# Side-chain choices for a minibinder against RimM

A tryptophan, one residue from the end of the ribosome maturation factor RimM, offers a binder a broad aromatic surface. It belongs to a site of strands and loops, approached here by two helices of a 65-residue minibinder.

Target sequence: MQAASRVVRKEITPVVLGRIAGIFGVKGWVKVFSYTEPREAILDYENWLLKRGDAWQEITVEEGKRHGSSVIAKLANVGDRDAAAELVDFDIVVPREELPDTEEREYYWTDLEGLQVVHRNGRSLGRVAYVMATGANDVLVVEGDRECLIPFVMDRFILDVDLARGVISVDWEWD

Starting binder: SLESEVYKMIALVAYLLNKLKKLDPAKEQWFVNKIKAEMDAAKNLEQQLAILQKYYKQIQEALAQ

Predicted structure:
Amino acid sequence: MQAASRVVRKEITPVVLGRIAGIFGVKGWVKVFSYTEPREAILDYENWLLKRGDAWQEITVEEGKRHGSSVIAKLANVGDRDAAAELVDFDIVVPREELPDTEEREYYWTDLEGLQVVHRNGRSLGRVAYVMATGANDVLVVEGDRECLIPFVMDRFILDVDLARGVISVDWEWD
Amino acid sequence: SLESEVYKMIALVAYLLNKLKKLDPAKEQWFVNKIKAEMDAAKNLEQQLAILQKYYKQIQEALAQ
Repeated sequence: MQAASRVVRKEITPVVLGRIAGIFGVKGWVKVFSYTEPREAILDYENWLLKRGDAWQEITVEEGKRHGSSVIAKLANVGDRDAAAELVDFDIVVPREELPDTEEREYYWTDLEGLQVVHRNGRSLGRVAYVMATGANDVLVVEGDRECLIPFVMDRFILDVDLARGVISVDWEWD
Repeated sequence: SLESEVYKMIALVAYLLNKLKKLDPAKEQWFVNKIKAEMDAAKNLEQQLAILQKYYKQIQEALAQ
């Protein structure tokens, strides 16, 4: 593959995997009520986004383990029971991949939404309805006469992104 | 080419993920996270293709439930 192309999302679409259910000990460990199966699979994620109402915070999982019928986790920068207690009742969500600050040839997804998508042969494919993550390349979901899913790969399938004119030029064939 | 097959599989996986998201968003996100972890660890295009083919089948099976 050529250099990776990225689409930066302003909004995180979270997946709720569990909840901080309580404190464990005095060194900042927390009890986790996990919705995953097995319950300790929630620890496979190195970073969690904690959400309670409109409050959000990102946190790194330093270690964790099954403890009896429960899961316990040590979270970065949570060093005592008072700090751990402040996290109780946050939902544990797994953010879609955090993207680095925008670099050359990177775009916010909100900047791509609504842009007209035109094939290099001149045919309009429609407009970008949204961008979706796949775990590999992000994909433009383009809606026109029919839905078209285009991997966002600059200089391969995405030939040009003209934000001023509101047009993305593509070279992609979807059978 | 192998590269072309990888990108076609990404689009196919996206199609199934888009369907799964409407039925079970938590499971859709679980698949996205697993694909990411394995794709990041892949060393070559053959491994990438194998990973995508594996998850395509698993997502397809999840949708058939």

Each variant makes one change to the template, meaning the best design so far. All structures are models, and every effect on binding comes from a computed score of the interface rather than from a measurement.

## The rim and the strands

Problem: What does E28D, in the binder's second helix, do to predicted binding?

Solution: It makes little difference, and the template is kept. Glu28 only grazes the target's Ala133, and the shorter aspartate has no lasting contact. With the charge preserved, there seems to be little to lose.

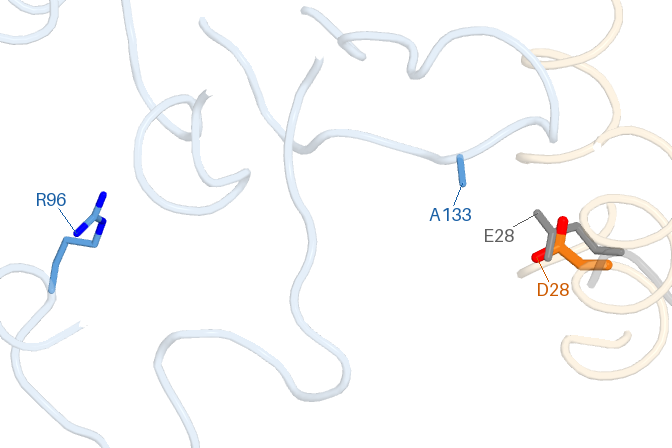
E28D, with the old side chain in gray, the new one in orange, and target residues Arg96 and Ala133 in blue. Here and below, any dashes link polar atoms that lie close in one sampled model; a bond that most other predictions lack is treated as absent in the text.

Problem: How does N18Y, in the first helix, compare with the template?

Solution: It comes out far behind in the prediction and is dropped. Asn18 hydrogen-bonds to the target's Tyr130 and rests against Met132, whereas the tyrosine variant cannot be placed reliably. A large, rigid ring may not fit where the small amide does.

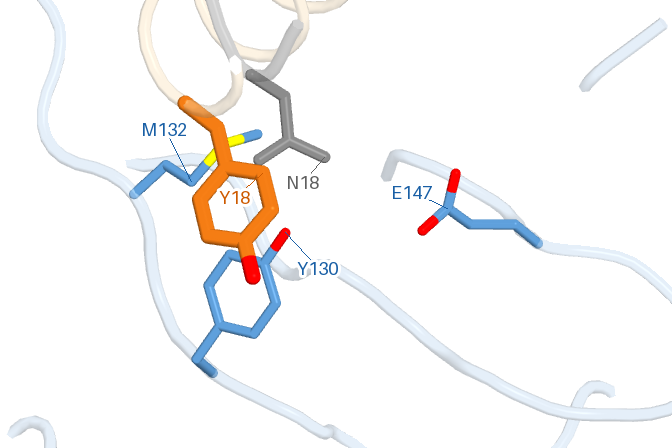
N18Y beside target residues Tyr130, Met132 and Glu147.

## The loop at Ala133 and Thr134

Problem: Where does V32M, in the second helix, rank?

Solution: Lower, so valine stays. Methionine meets the same target residues, Ala133 and Thr134, but the binder shifts. Its Tyr7, Lys8 and Ile10 gain contacts with the target's Pro151, Trp172 and Thr134, respectively, while Asn18 loses its hydrogen bond to Tyr130. The added packing apparently fails to make up for the disturbance.

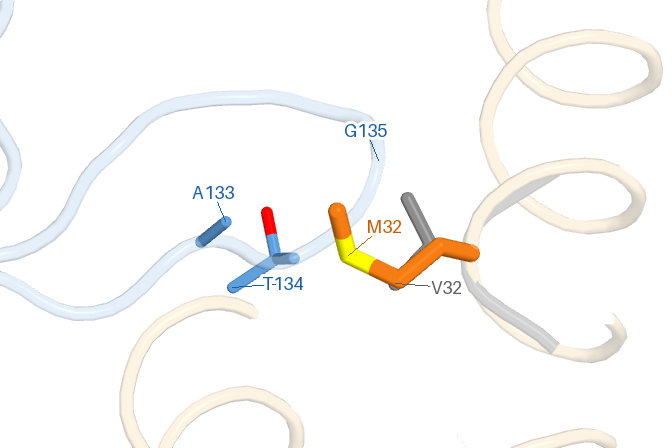
V32M with target residues Ala133, Thr134 and Gly135, the old binder overlaid on the new pose.

Problem: What follows from a small polar side chain there, V32S?

Solution: Predicted affinity decreases, and the change is discarded. Serine keeps no steady hold on the loop that valine touches. The binder moves, bringing Tyr7, Ile10 and Ala11 against the target's Pro151, Thr134 and Leu149, respectively, but parting Leu17 from Thr134. Valine's compact, nonpolar branch may help seat the helices.

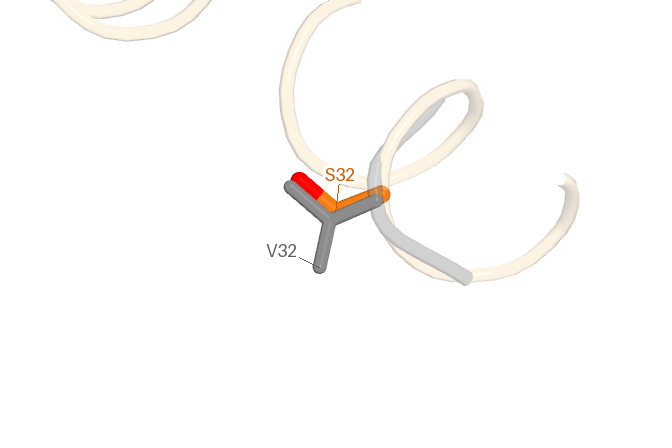
V32S, with the old binder overlaid on the new pose and no target residue near enough to draw.

## The hydrophobic patch around Phe157 and the tryptophans

Problem: How does the first helix respond to Y7E?

Solution: The variant is far inferior by the score and is set aside. Tyr7 lies against the target's Val153, Arg156 and Phe157; with glutamate, no dependable binding arrangement emerges. Although an acid could pair with arginine, exchanging a ring for a charge beside two hydrophobic residues probably costs more.

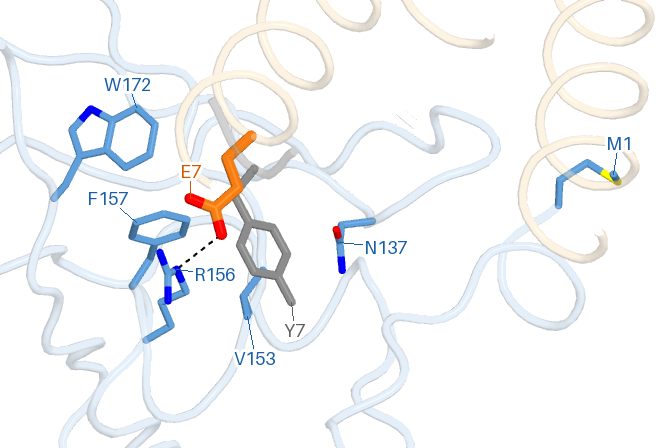
Y7E among target residues including Val153, Arg156, Phe157 and Trp172.

Problem: One helical turn along, what is the effect of A11V?

Solution: Predicted affinity increases, and this variant becomes the template. Ala11 touches only the target's Trp174, while valine also reaches Pro151 and Trp172. Its extra methyl groups plausibly fill space among these rings and shield nonpolar surface from water.

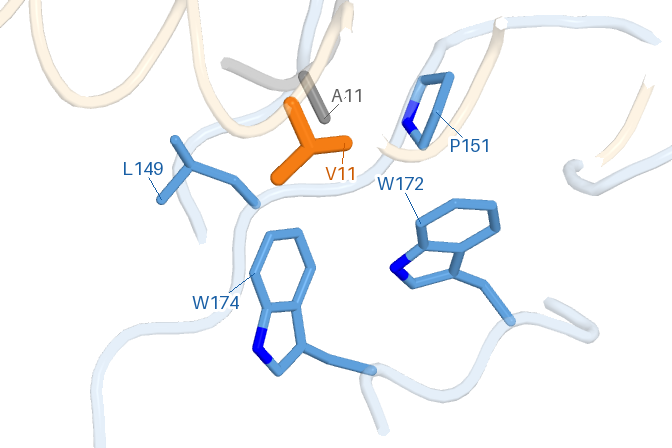
A11V with target residues Leu149, Pro151, Trp172 and Trp174.

## The strand surface at Tyr130

Problem: With Val11 in place, how does N18Q fare?

Solution: It comes out ahead in the prediction, so the template now carries Val11 and Gln18. Glutamine retains asparagine's hydrogen bond to the target's Tyr130 and its contact with Met132, and adds a hydrogen bond to Glu147. One more methylene seems to give the amide extra reach without the bulk of tyrosine.

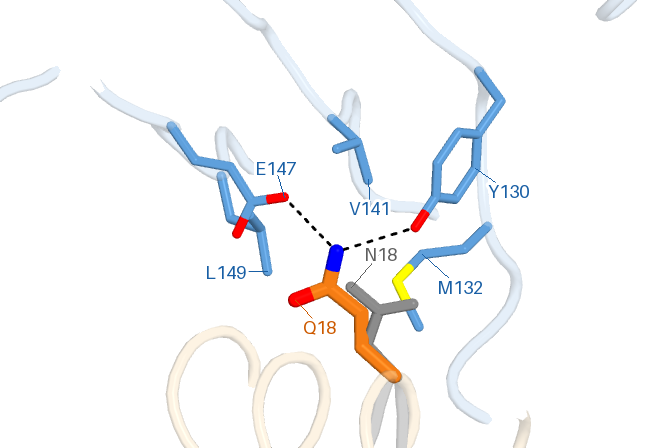
N18Q near target residues including Tyr130, Met132 and Glu147, the old binder overlaid on the new pose.

## Beside Val153 and Phe157

Problem: What happens with Y7P, early in the first helix?

Solution: The variant ranks about level, and tyrosine is retained. In this template Tyr7 contacts the target's Val153, Phe157 and Trp172; proline keeps the latter two. Meanwhile, the binder's Glu3 trades its salt bridge with Arg156 for a backbone hydrogen bond to the same residue. Proline often strains a helix, but a local adjustment may accommodate it here.

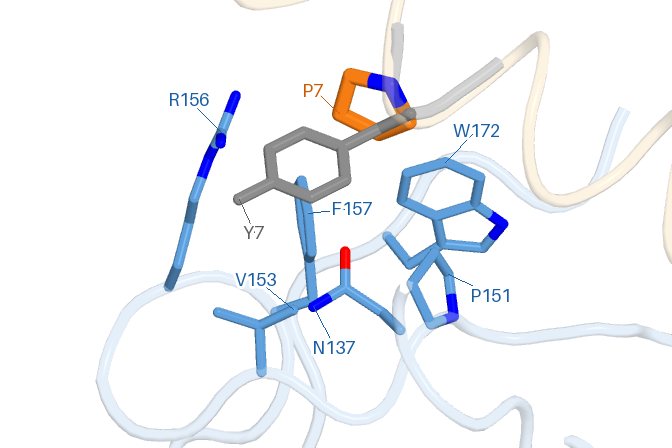
Y7P among target residues including Val153, Arg156, Phe157 and Trp172.

## Gly135 and the neighbouring strands

Problem: Does K36Q, in the second helix, alter the ranking?

Solution: Yes, it ranks far lower, and lysine remains. Lys36 lies against the target's Gly135, while the glutamine variant has no trustworthy placement. The change removes a positive charge, but no salt bridge is seen for this lysine, and the contacts do not explain so large a drop.

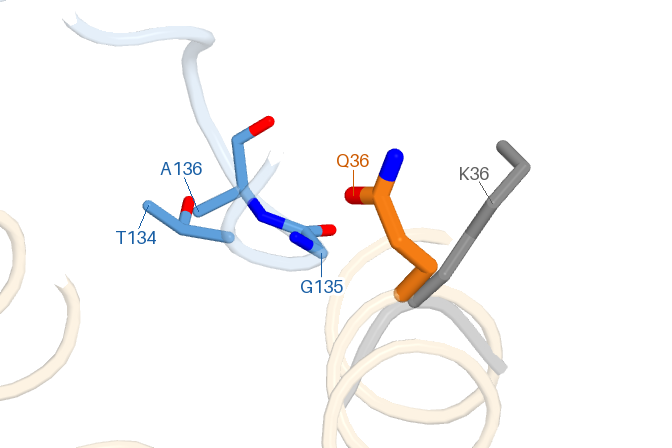
K36Q with target residues Thr134, Gly135 and Ala136, the variant overlaid on the template's pose.

Problem: What does A14E do in the middle of the first helix?

Solution: It is predicted to diminish binding sharply and is not adopted. Ala14 sits against the target's Met132 and Val139, and with glutamate the binder's position becomes uncertain. A longer, charged side chain is probably hard to bury against this nonpolar surface.

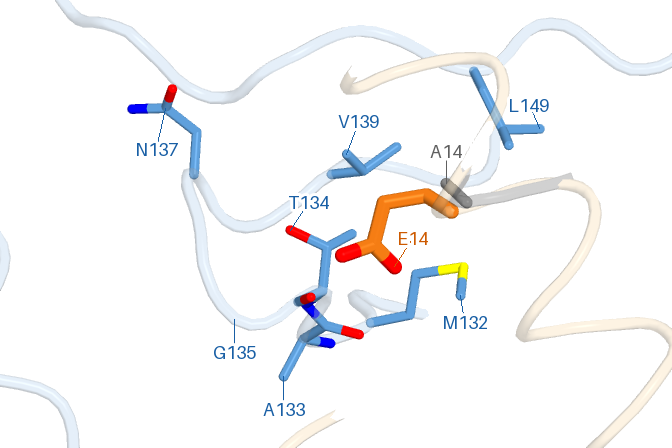
A14E near target residues including Met132, Val139 and Leu149, the variant overlaid on the template's pose.

Problem: And an uncharged aromatic side chain at that position, A14Y?

Solution: This too falls far behind in the prediction, leaving alanine in place. The contacts with the target's Met132 and Val139 give way to a complex that cannot be modelled with confidence. Since charged and neutral replacements both fare badly, size is the likely shared obstacle.

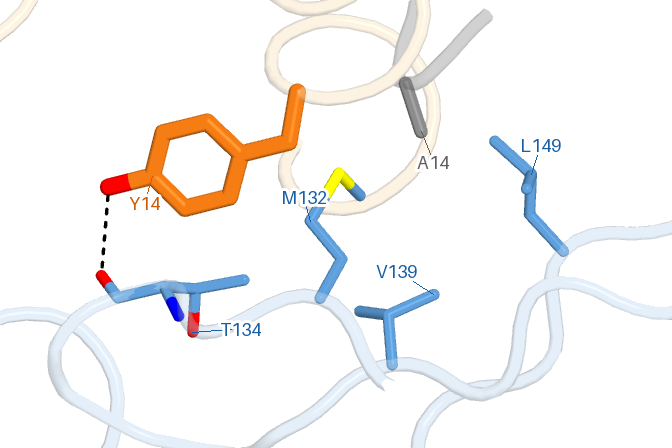
A14Y with target residues Met132, Thr134, Val139 and Leu149.

## The loops at Arg156 and Asn137

Problem: How does E3A, near the binder's amino terminus, compare?

Solution: Predicted affinity is essentially unchanged, and the template stands. Glu3 forms a salt bridge with the target's Arg156, which alanine scarcely brushes. Such pairs often contribute little at the edge of an interface, where water competes for both charges, and that may apply here.

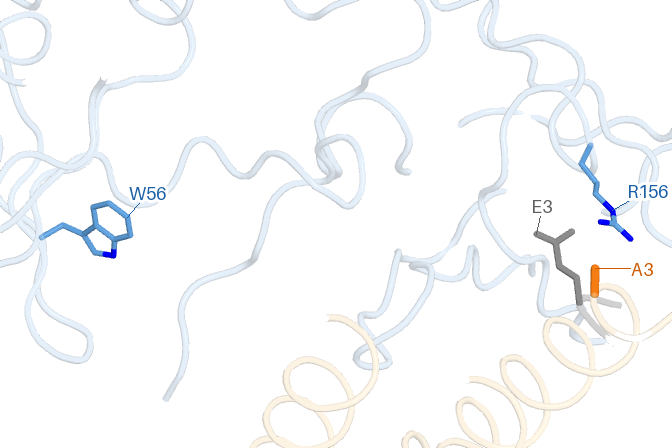
E3A with target residues Trp56 and Arg156.

Problem: What is the result of I10T, in the first helix?

Solution: The two designs are comparable by the score, so isoleucine stays. Ile10 touches the target's Ala136 and Asn137, whereas threonine meets Thr134. This partly polar loop appears to accept either branched side chain, one contact standing in for another.

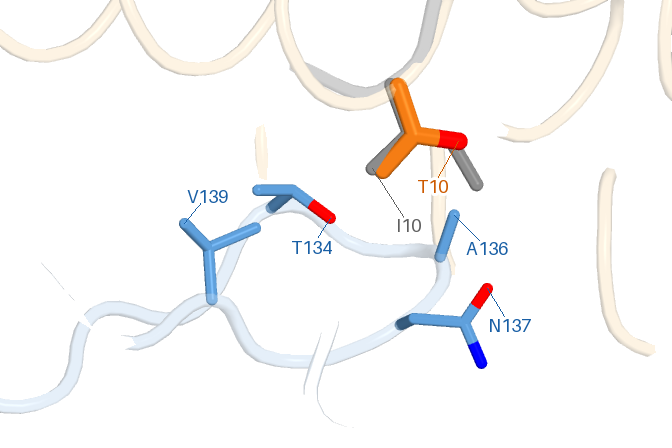
I10T with target residues Thr134, Ala136, Asn137 and Val139.

## Where the second helix meets the loop

Problem: How does the template take V32Y?

Solution: Predicted affinity decreases steeply, and valine is kept. Tyrosine preserves the contacts with the target's Ala133 and Thr134 and adds Phe33 and Gly135, but the binder's Ala14 loses touch with Met132. The ring may prop the binder away from the strands. As with methionine here, additional contacts need not mean a better fit.

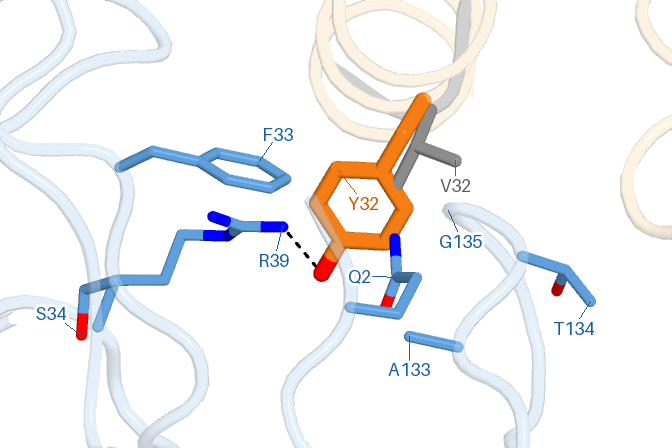
V32Y near target residues including Phe33, Ala133, Thr134 and Gly135, the old binder overlaid on the new pose.

Problem: Farther along that helix, where does M39F rank?

Solution: It roughly ties with the template and is not carried forward. Methionine and phenylalanine both rest on the target's Ala136, suggesting that either hydrophobic side chain can cover this small residue.

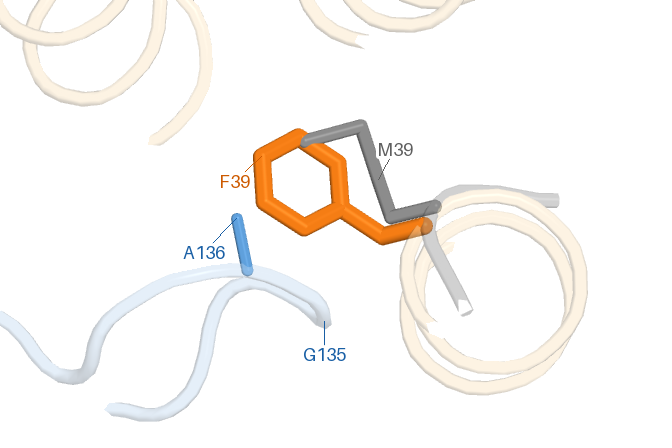
M39F with target residues Gly135 and Ala136.

## The surface at Val153, Phe157 and Trp172

Problem: What does Y7T do to predicted binding?

Solution: The variant is inferior by the score, so tyrosine remains. Threonine still touches the target's Phe157 and Trp172 but gives up Val153. That loss alone cannot explain the result, because proline has the same partners and holds level. Threonine's hydroxyl may suit this hydrophobic surface less well than either ring does.

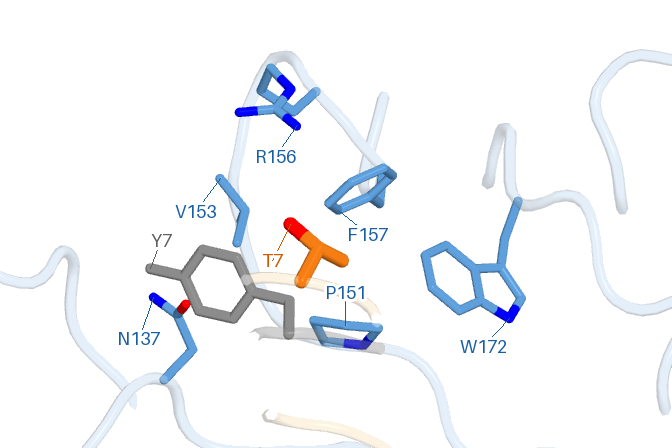
Y7T among target residues including Val153, Phe157 and Trp172.

## The whole interface

The best design of the series carries A11V and N18Q, and it ranks far higher than the starting binder, with a confidently predicted interface.

Its sequence: SLESEVYKMIVLVAYLLQKLKKLDPAKEQWFVNKIKAEMDAAKNLEQQLAILQKYYKQIQEALAQ

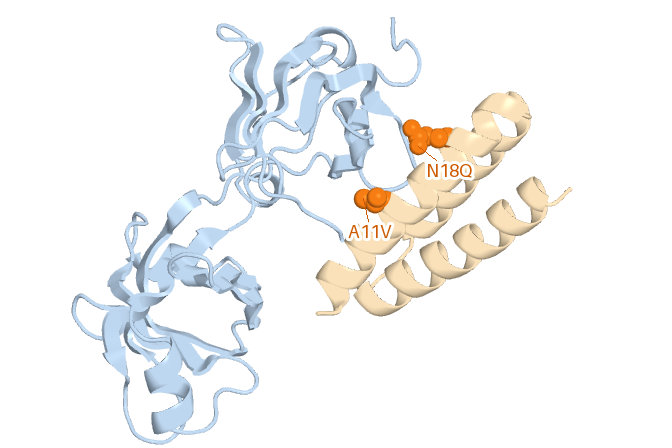
The whole complex, with the target in pale blue, the binder in pale orange, and the changed side chains Val11 and Gln18 as orange spheres.

Along the binder's first helix, the predictions favor nonpolar packing followed by a polar anchor. Position 7 suits tyrosine against the target's Val153, Phe157 and Trp172, with proline tolerated. Position 11 prefers valine to alanine; in the best design it meets Leu149, Pro151 and Trp172, while the binder's Lys8 and Leu12 cover Trp174. Position 14 does best as a small alanine over Met132 and Val139, and position 18 as a glutamine reaching both Tyr130 and Glu147.

On the second helix, the predictions favor valine at 32 and lysine at 36, against the target's loop from Ala133 to Gly135. Binder positions 3, 10, 28 and 39 each tolerate the one alternative tried. The choices to avoid, by the same predictions, are glutamate or threonine at 7, large side chains at 14, tyrosine at 18, glutamine at 36, and either serine or added bulk at 32.